A minibinder against SH3 domain-binding glutamic acid-rich-like protein

The surface that this minibinder covered on SH3 domain-binding glutamic acid-rich-like protein was made mostly of loops. A serine-rich loop, a loop bearing a methionine and a proline-rich loop lay together there, bordered by helices that carried charged side chains.

Target sequence: MVIRVFVASSSGSVAIKKRQQDVVRFLEANRIEFEEVDITMSEEKRQWMYKNIPEDRQPAQGNPLPPQIFSDDRYCGDYEGFFESKESNTVFSFLGLKPNLASKES

Starting binder, 91 residues: SLEEIEEELKLLFRAIFDSLFVGDELAGEAIESAERVIYAMRDFGSEDVKRLEKLVKELKEKGLSEKEREEILKRINIAAEKLLKMVRAAQ

Predicted structure:
């Protein structure tokens, strides 16, 4: 199982850059393995991202904005979903991972 | 230099992305960036540079719908992808 974060590695939008950084920095700080998928230059990767977001979770207008988070091919959510999972302490469930049980062993 | 051309291509991809995802007001930045790429590669004799030039002319036309502008920008992106491959192969 691979966590994939779809990002635009270069954008003039401060909001997009900050949101992507928030996600990436959180995953790194929690030692969660992930891959970045850069959609800045690739129409093919953009199309994959669009097609794999469920229709009922797509924006009513415009394009779905990065960051977009997947577990393999399963859509986890966008920045808003990720932020809400942090606020409710459910990030691991949001990502489809086992809860962080640092004080317990397997 | 080929390195400088690669940097111009990266700026073009950024401008295309911003125009497609952030707002249509940024199409002017994509035009300006594409023109810098065309100039930098003017001596290459590449069909992809010629295609990019034609697409920039189309993007400048009056009366384009938002959908037409987006389609042209996607075609510019594809031409730029081919140019980037050429530039990287030459390095």
């Amino acid at each position: 199982m691979v966590i994939r974060v779809f990002v635009a590695s270069s954008s003039g939008s401060v909001a997009i850059k900050k949101r992507q950084q928030d996600v990436v920095r959180f995953l790194e700080a929690n030692r969660i393995e992930f891959e970045e998928v850069d959609i800045t230059m690739s129409e093919e990767k953009r199309q994959w991202m669009y097609k794999n977001i469920p229709e009922d979770r797509q924006p009513a207008q415009g394009n779905p904005l990065p960051p977009q988070i997947f577990s393999d091919d399963r859509y986890c959510g966008d920045y808003e979903g990720f932020f809400e999972s942090k606020e409710s302490n459910t990030v691991f469930s949001f990502l489809g991972l086992k809860p962080n049980l640092a004080s317990k062993e397997s | 230099s080929l390195e400088e051309i690669e940097e111009e291509l990266k700026l073009l991809f950024r401008a295309i992305f911003d125009s497609l995802f952030v707002g249509d007001e940024l199409a002017g930045e994509a035009i300006e960036s594409a023109e810098r790429v065309i100039y930098a590669m003017r001596d290459f004799g590449s069909e992809d540079v010629k295609r990019l030039e034609k697409l920039v002319k189309e993007l400048k036309e009056k009366g384009l719908s938002e959908k037409e502008r987006e389609e042209i920008l996607k075609r510019i992106n594809i031409a730029a992808e081919k140019l980037l491959k050429m530039v990287r192969a030459a390095q």

All structures and binding changes described here were computed, and none was measured in the laboratory.

The starting binder met the target with its first and fourth helices. On the first, F17 lay among the target's A8, S11, I16, I39, T40 and P66, flanked by the binder's F13, R14, D18, L20, F21 and V22. On the fourth, K74 rested against the target's E43, and N77 hydrogen-bonded to the backbone of the target's M41. Each variant was made from the running best and compared with it.

The first variant combined D18T and V22K, and predicted binding was sharply reduced. The binder's D18 had hydrogen-bonded to the target's S11 and the backbone of G12, while V22 had touched the target's S13. The variant could not be placed reliably. Threonine may have been a poor substitute for a carboxylate at this loop, but its effect could not be separated from that of the lysine.

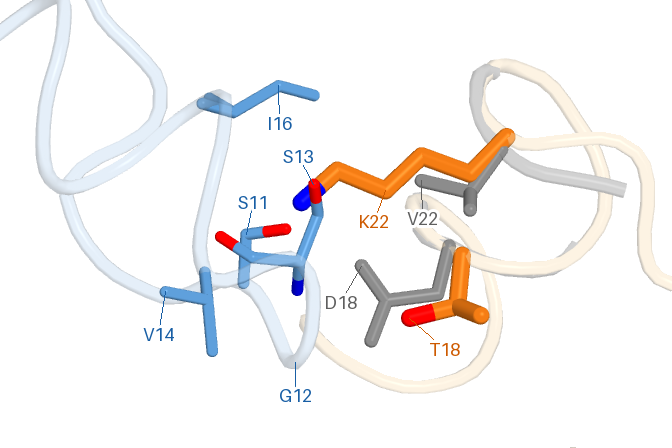
D18T and V22K laid onto the earlier pose near target S11, G12 and S13, with old side chains gray, new ones orange and target residues blue. Each close-up shows one of several predicted models, with close polar atoms joined by dashes; some don't hold up in repeat predictions, and the text doesn't count them.

With F21Y, computed binding went up greatly. The binder's phenylalanine had lain against the target's R46, Y50, N63 and L65, and tyrosine kept these contacts except for Y50. A ring bearing a hydroxyl may have suited the partly polar surroundings, although no new hydrogen bond appeared to explain the gain. This variant became the running best.

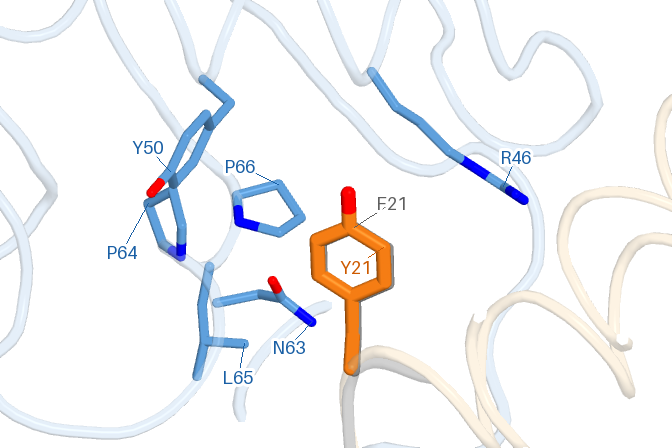
F21Y beside target R46, Y50, N63 and L65.

R14Q together with F17Y was strongly disfavored by the calculation. The binder's R14 had rested on the target's S10 and S11, and F17 had occupied the largely nonpolar patch around the target's A8, I16, I39 and P66. No dependable arrangement emerged for the variant. Burying a hydroxyl in that patch could have been costly, though either replacement might have been responsible.

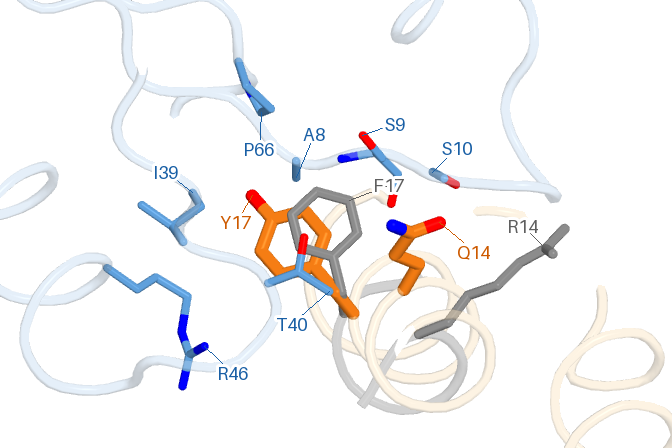
R14Q and F17Y with target A8, S10, I39 and P66.

R14I alone gave a much lower predicted affinity. It removed a positive charge from the vicinity of the target's K17, which might have been expected to help, yet the binder's position became uncertain. The long, flexible arginine probably fitted against the target's S10 and S11 in a way that a branched hydrocarbon could not.

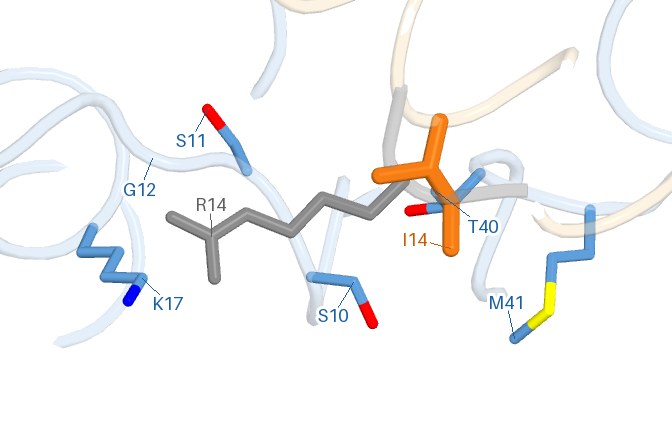
R14I near target S10, S11 and K17.

The pair L20H and K74Y was predicted to destabilize the complex severely. The binder's L20 had hydrogen-bonded through its backbone to the target's N63, and K74 had lain against the target's E43. No convincing complex remained to inspect. Losing a positive charge beside the glutamate was a plausible cause, but the histidine may also have contributed.

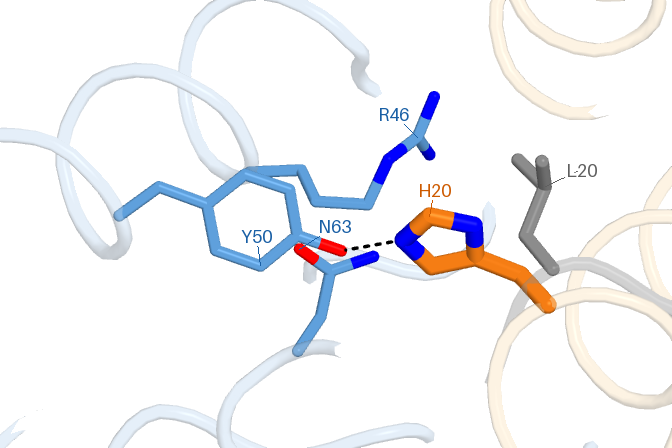
L20H near target R46, Y50 and N63.

When L20I was combined with E66K, predicted binding was greatly improved. Isoleucine kept the backbone hydrogen bond to the target's N63, and binder position 66 made no lasting target contact before or after. Elsewhere, the binder's E70 gained a hydrogen bond to N63. The benefit may therefore have been indirect, perhaps a small adjustment of the helices, and neither replacement could be credited alone. Both joined Y21 in the running best.

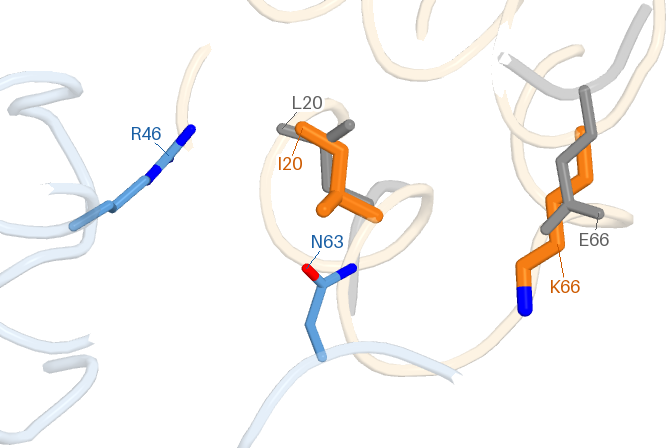
L20I and E66K, shown with target R46 and N63.

Computed binding went down steeply with F17G. Glycine kept none of the ring's contacts with the target's A8, S11, I16, I39 and P66. The binder also shifted, and its R14 and D18 lost their hold on the target's S11. The phenylalanine thus appeared both to cover the nonpolar patch and to keep its neighbors aligned with the serine-rich loop.

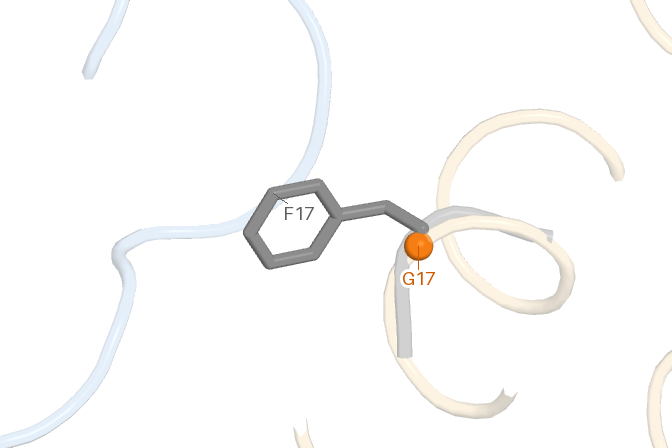
F17G, with the old binder laid onto the new pose and no target residue near enough to draw.

Predicted affinity was far lower for I20V. The binder's I20 had bonded to the target's N63 through its backbone, which valine shares, yet the variant found no well-defined position. That contact did not explain the loss. The extra carbon of isoleucine may have supported local packing.

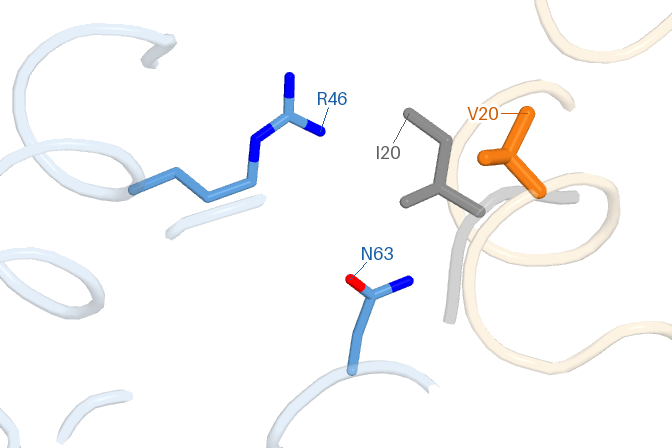
I20V near target R46 and N63.

The calculation strongly disfavored E81D. In the running best, E81 on the binder's fourth helix hydrogen-bonded to the backbone of the target's E43, whereas the variant could not be seated with confidence. Aspartate retains the charge but is one methylene shorter, which suggested that reach mattered here.

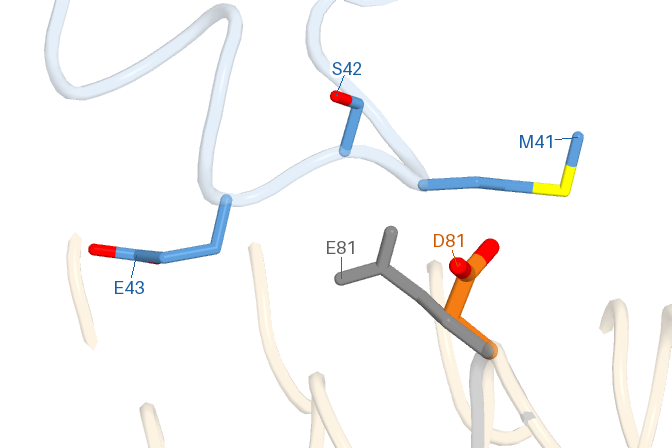
E81D laid onto the earlier pose beside target M41, S42 and E43.

At the same position, E81L greatly reduced predicted binding. A leucine side chain cannot accept a hydrogen bond from the backbone of the target's E43, and the modelled complex was again unreliable. Together with the aspartate result, this implied a need for both the length and the polar tip of glutamate.

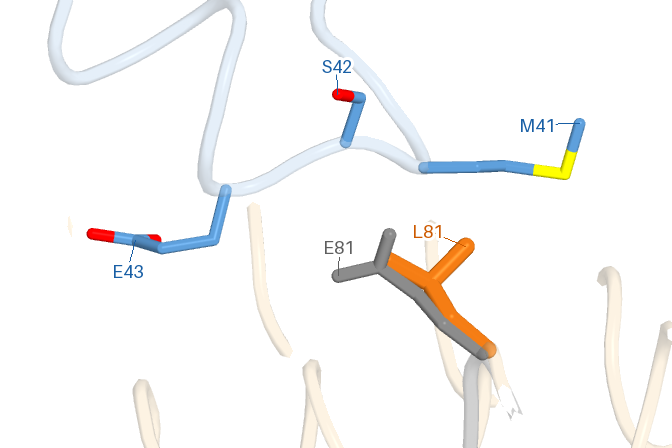
E81L laid onto the earlier pose beside target M41, S42 and E43.

F17E was predicted to destabilize the complex markedly. It put a carboxylate where the binder's ring had met the target's A8, I16, I39 and P66, and no clear binding mode survived. A charge is costly to remove from water, and these side chains probably offered little in compensation.

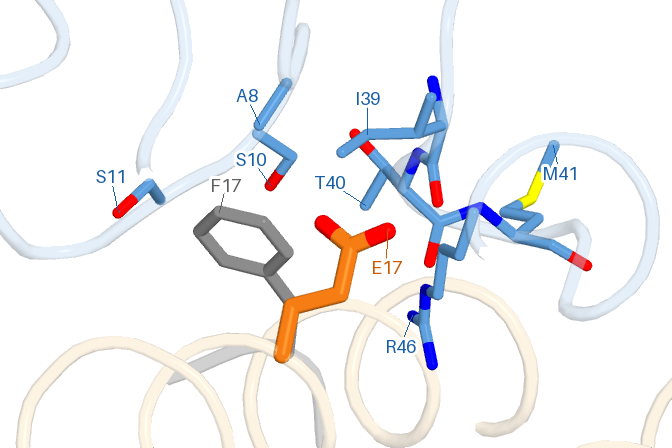
F17E laid onto the earlier pose near target A8, S11 and I39.

With F17M and I20P together, computed binding fell a long way. The variant, which had no settled placement, lacked the ring at the nonpolar patch and carried proline where the binder's backbone had bonded to the target's N63. Proline may have distorted the first helix, but the pair did not isolate that effect.

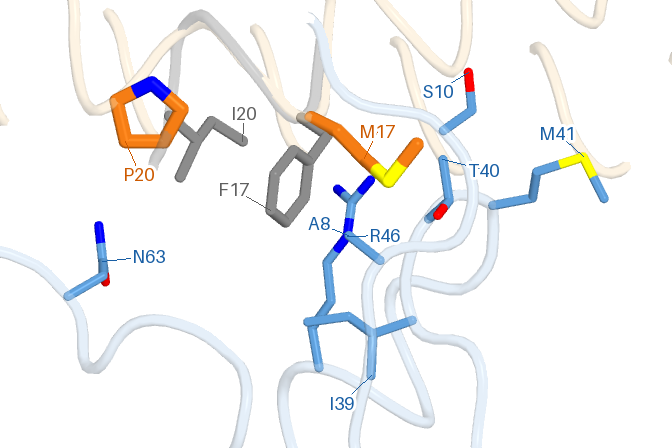
F17M and I20P laid onto the earlier pose near target A8, I39, R46 and N63.

K74R improved predicted binding. Lysine had simply rested against the target's E43. Arginine kept that contact, formed a salt bridge with E43 and hydrogen-bonded to the target's N63, while the binder's E81 gained a contact with the target's M41. The broad guanidinium group can engage several partners at once, which apparently outweighed its closeness to the positive charge of the target's R46. R74 was carried forward in the running best.

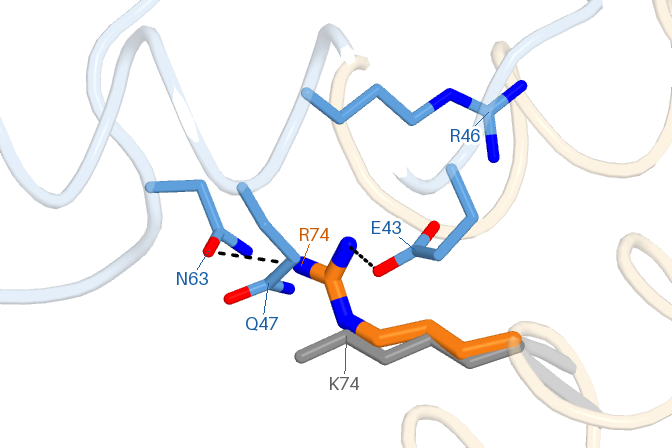
K74R among target E43, R46, Q47 and N63.

F17M on its own left predicted affinity much lower. The contacts of the binder's ring with the target's A8, S11, I16, I39 and P66 gave way to an uncertain arrangement, this time without any proline. Since methionine is also nonpolar, the patch seemed to require the flat, rigid shape of phenylalanine as well as its hydrophobicity.

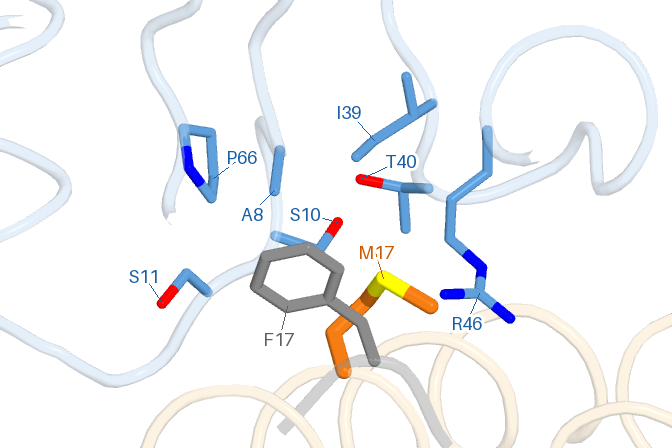
F17M near target A8, S11, I39 and P66.

The variant carrying Y21Q and I78Y was heavily disfavored by the calculation. The binder's Y21 had lain against the target's R46, N63 and L65, and I78 against the target's E43. The new contacts could not be established. Removing a ring from one site, crowding the other with a new ring, or both could have accounted for the result.

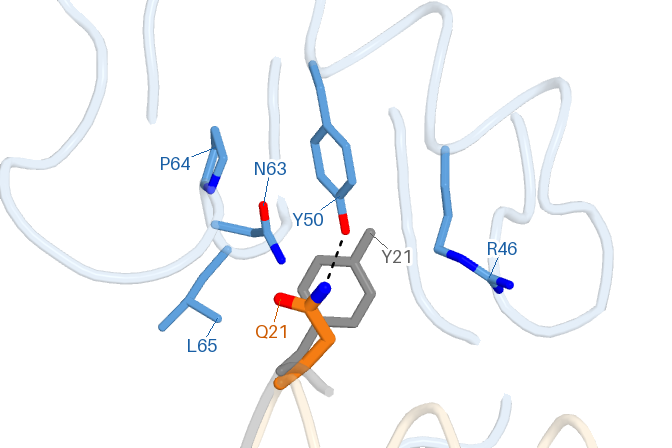
Y21Q beside target R46, N63 and L65.

E70I with N77Y sent computed binding sharply down. The binder's E70 had hydrogen-bonded to the target's N63, and N77 to the target's R46 and the backbone of M41. No trustworthy fit was found. Isoleucine has no polar group and tyrosine is much bulkier than asparagine, so either could have disrupted these bonds.

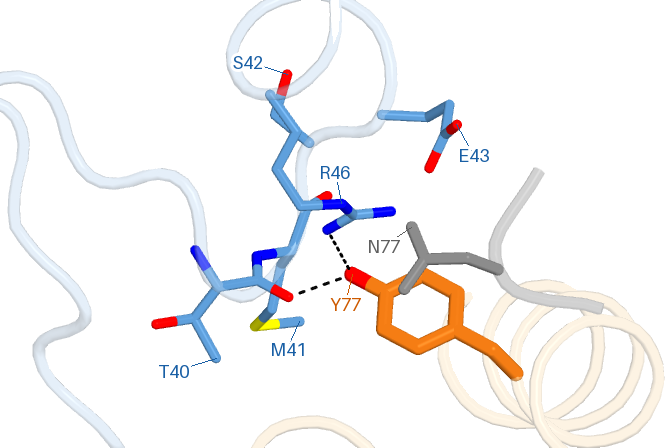
N77Y near target M41, E43 and R46.

Predicted binding was greatly reduced by Y21L. Leucine offered a nonpolar side chain to the target's R46, N63 and L65, but the binder no longer docked in a definite way. Because both phenylalanine and tyrosine had been accommodated there, an aromatic face was probably what this site favored.

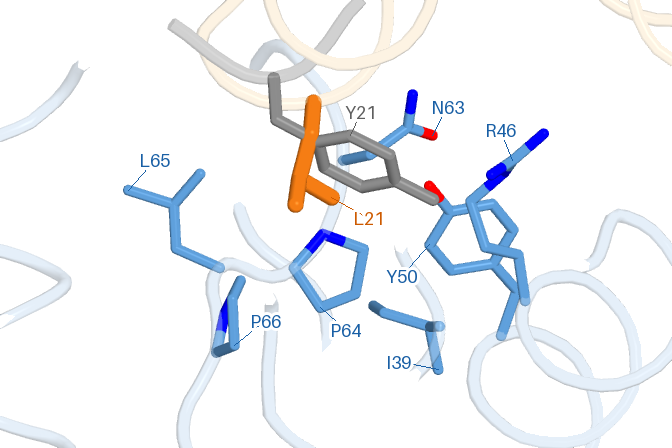
Y21L beside target R46, Y50, N63 and L65.

E70T and N77H together were predicted to destabilize the complex substantially. Both new side chains could form hydrogen bonds, yet no credible structure showed them replacing the bonds to the target's N63, M41 and R46. Polarity alone seemed insufficient at one or both positions, perhaps because such bonds also depend on distance and direction.

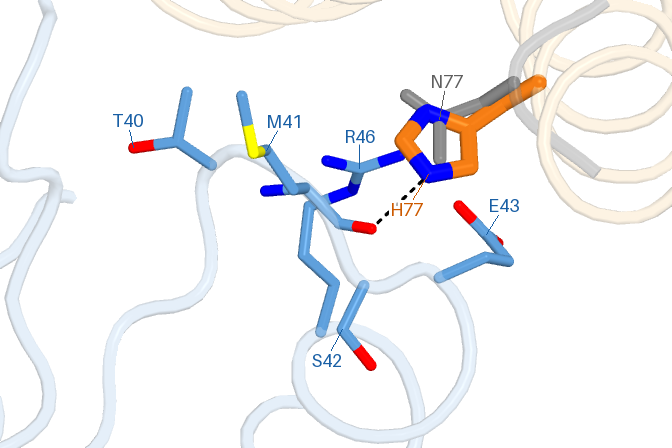
N77H near target M41, S42 and R46.

For F13A, predicted affinity was far lower. Alanine still touched the target's M41, as phenylalanine had, and the binder's Y21 gained a hydrogen bond to the target's R46. However, the binder's N77 lost its bonds to both R46 and the M41 backbone. The large ring may have helped position the methionine loop against the fourth helix.

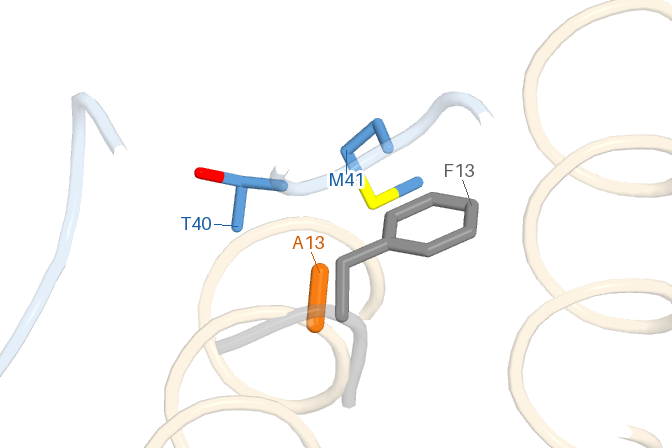
F13A beside target T40 and M41.

The best design overall carried F21Y, L20I, E66K and K74R, and its predicted binding was greatly improved over the start, with a confidently modelled interface.

Final binder: SLEEIEEELKLLFRAIFDSIYVGDELAGEAIESAERVIYAMRDFGSEDVKRLEKLVKELKEKGLSKKEREEILRRINIAAEKLLKMVRAAQ

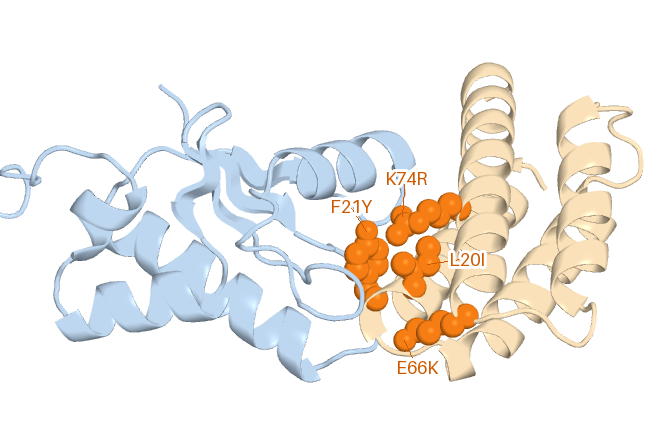
The final complex, with the target pale blue, the binder pale orange and the side chains that differ from the start as orange spheres.

Against this target, the predictions favored an aromatic face on the binder's first helix. Position 17 called for phenylalanine against the target's A8, I16, I39 and P66, position 21 did best with tyrosine against the target's R46, N63 and L65, and position 13 favored a large ring over alanine beside the target's M41. The binder's R14, D18 and V22 covered the serine-rich loop, although D18 and V22 were only tested together. Isoleucine was preferred to valine at position 20, and its gain over leucine could not be separated from E66K.

On the fourth helix, the predictions favored polar side chains of suitable reach: arginine at 74 to link the target's E43 and N63, and glutamate at 81 to meet the E43 backbone. The binder's E70 and N77 supplied further hydrogen bonds and were best retained, on the evidence of paired replacements. The changes to avoid were removing the aromatic rings, placing charge in the nonpolar patch, and exchanging the binder's R14 or E81 for a hydrocarbon. Even shortening a side chain by one carbon, at position 20 or 81, carried a large predicted cost.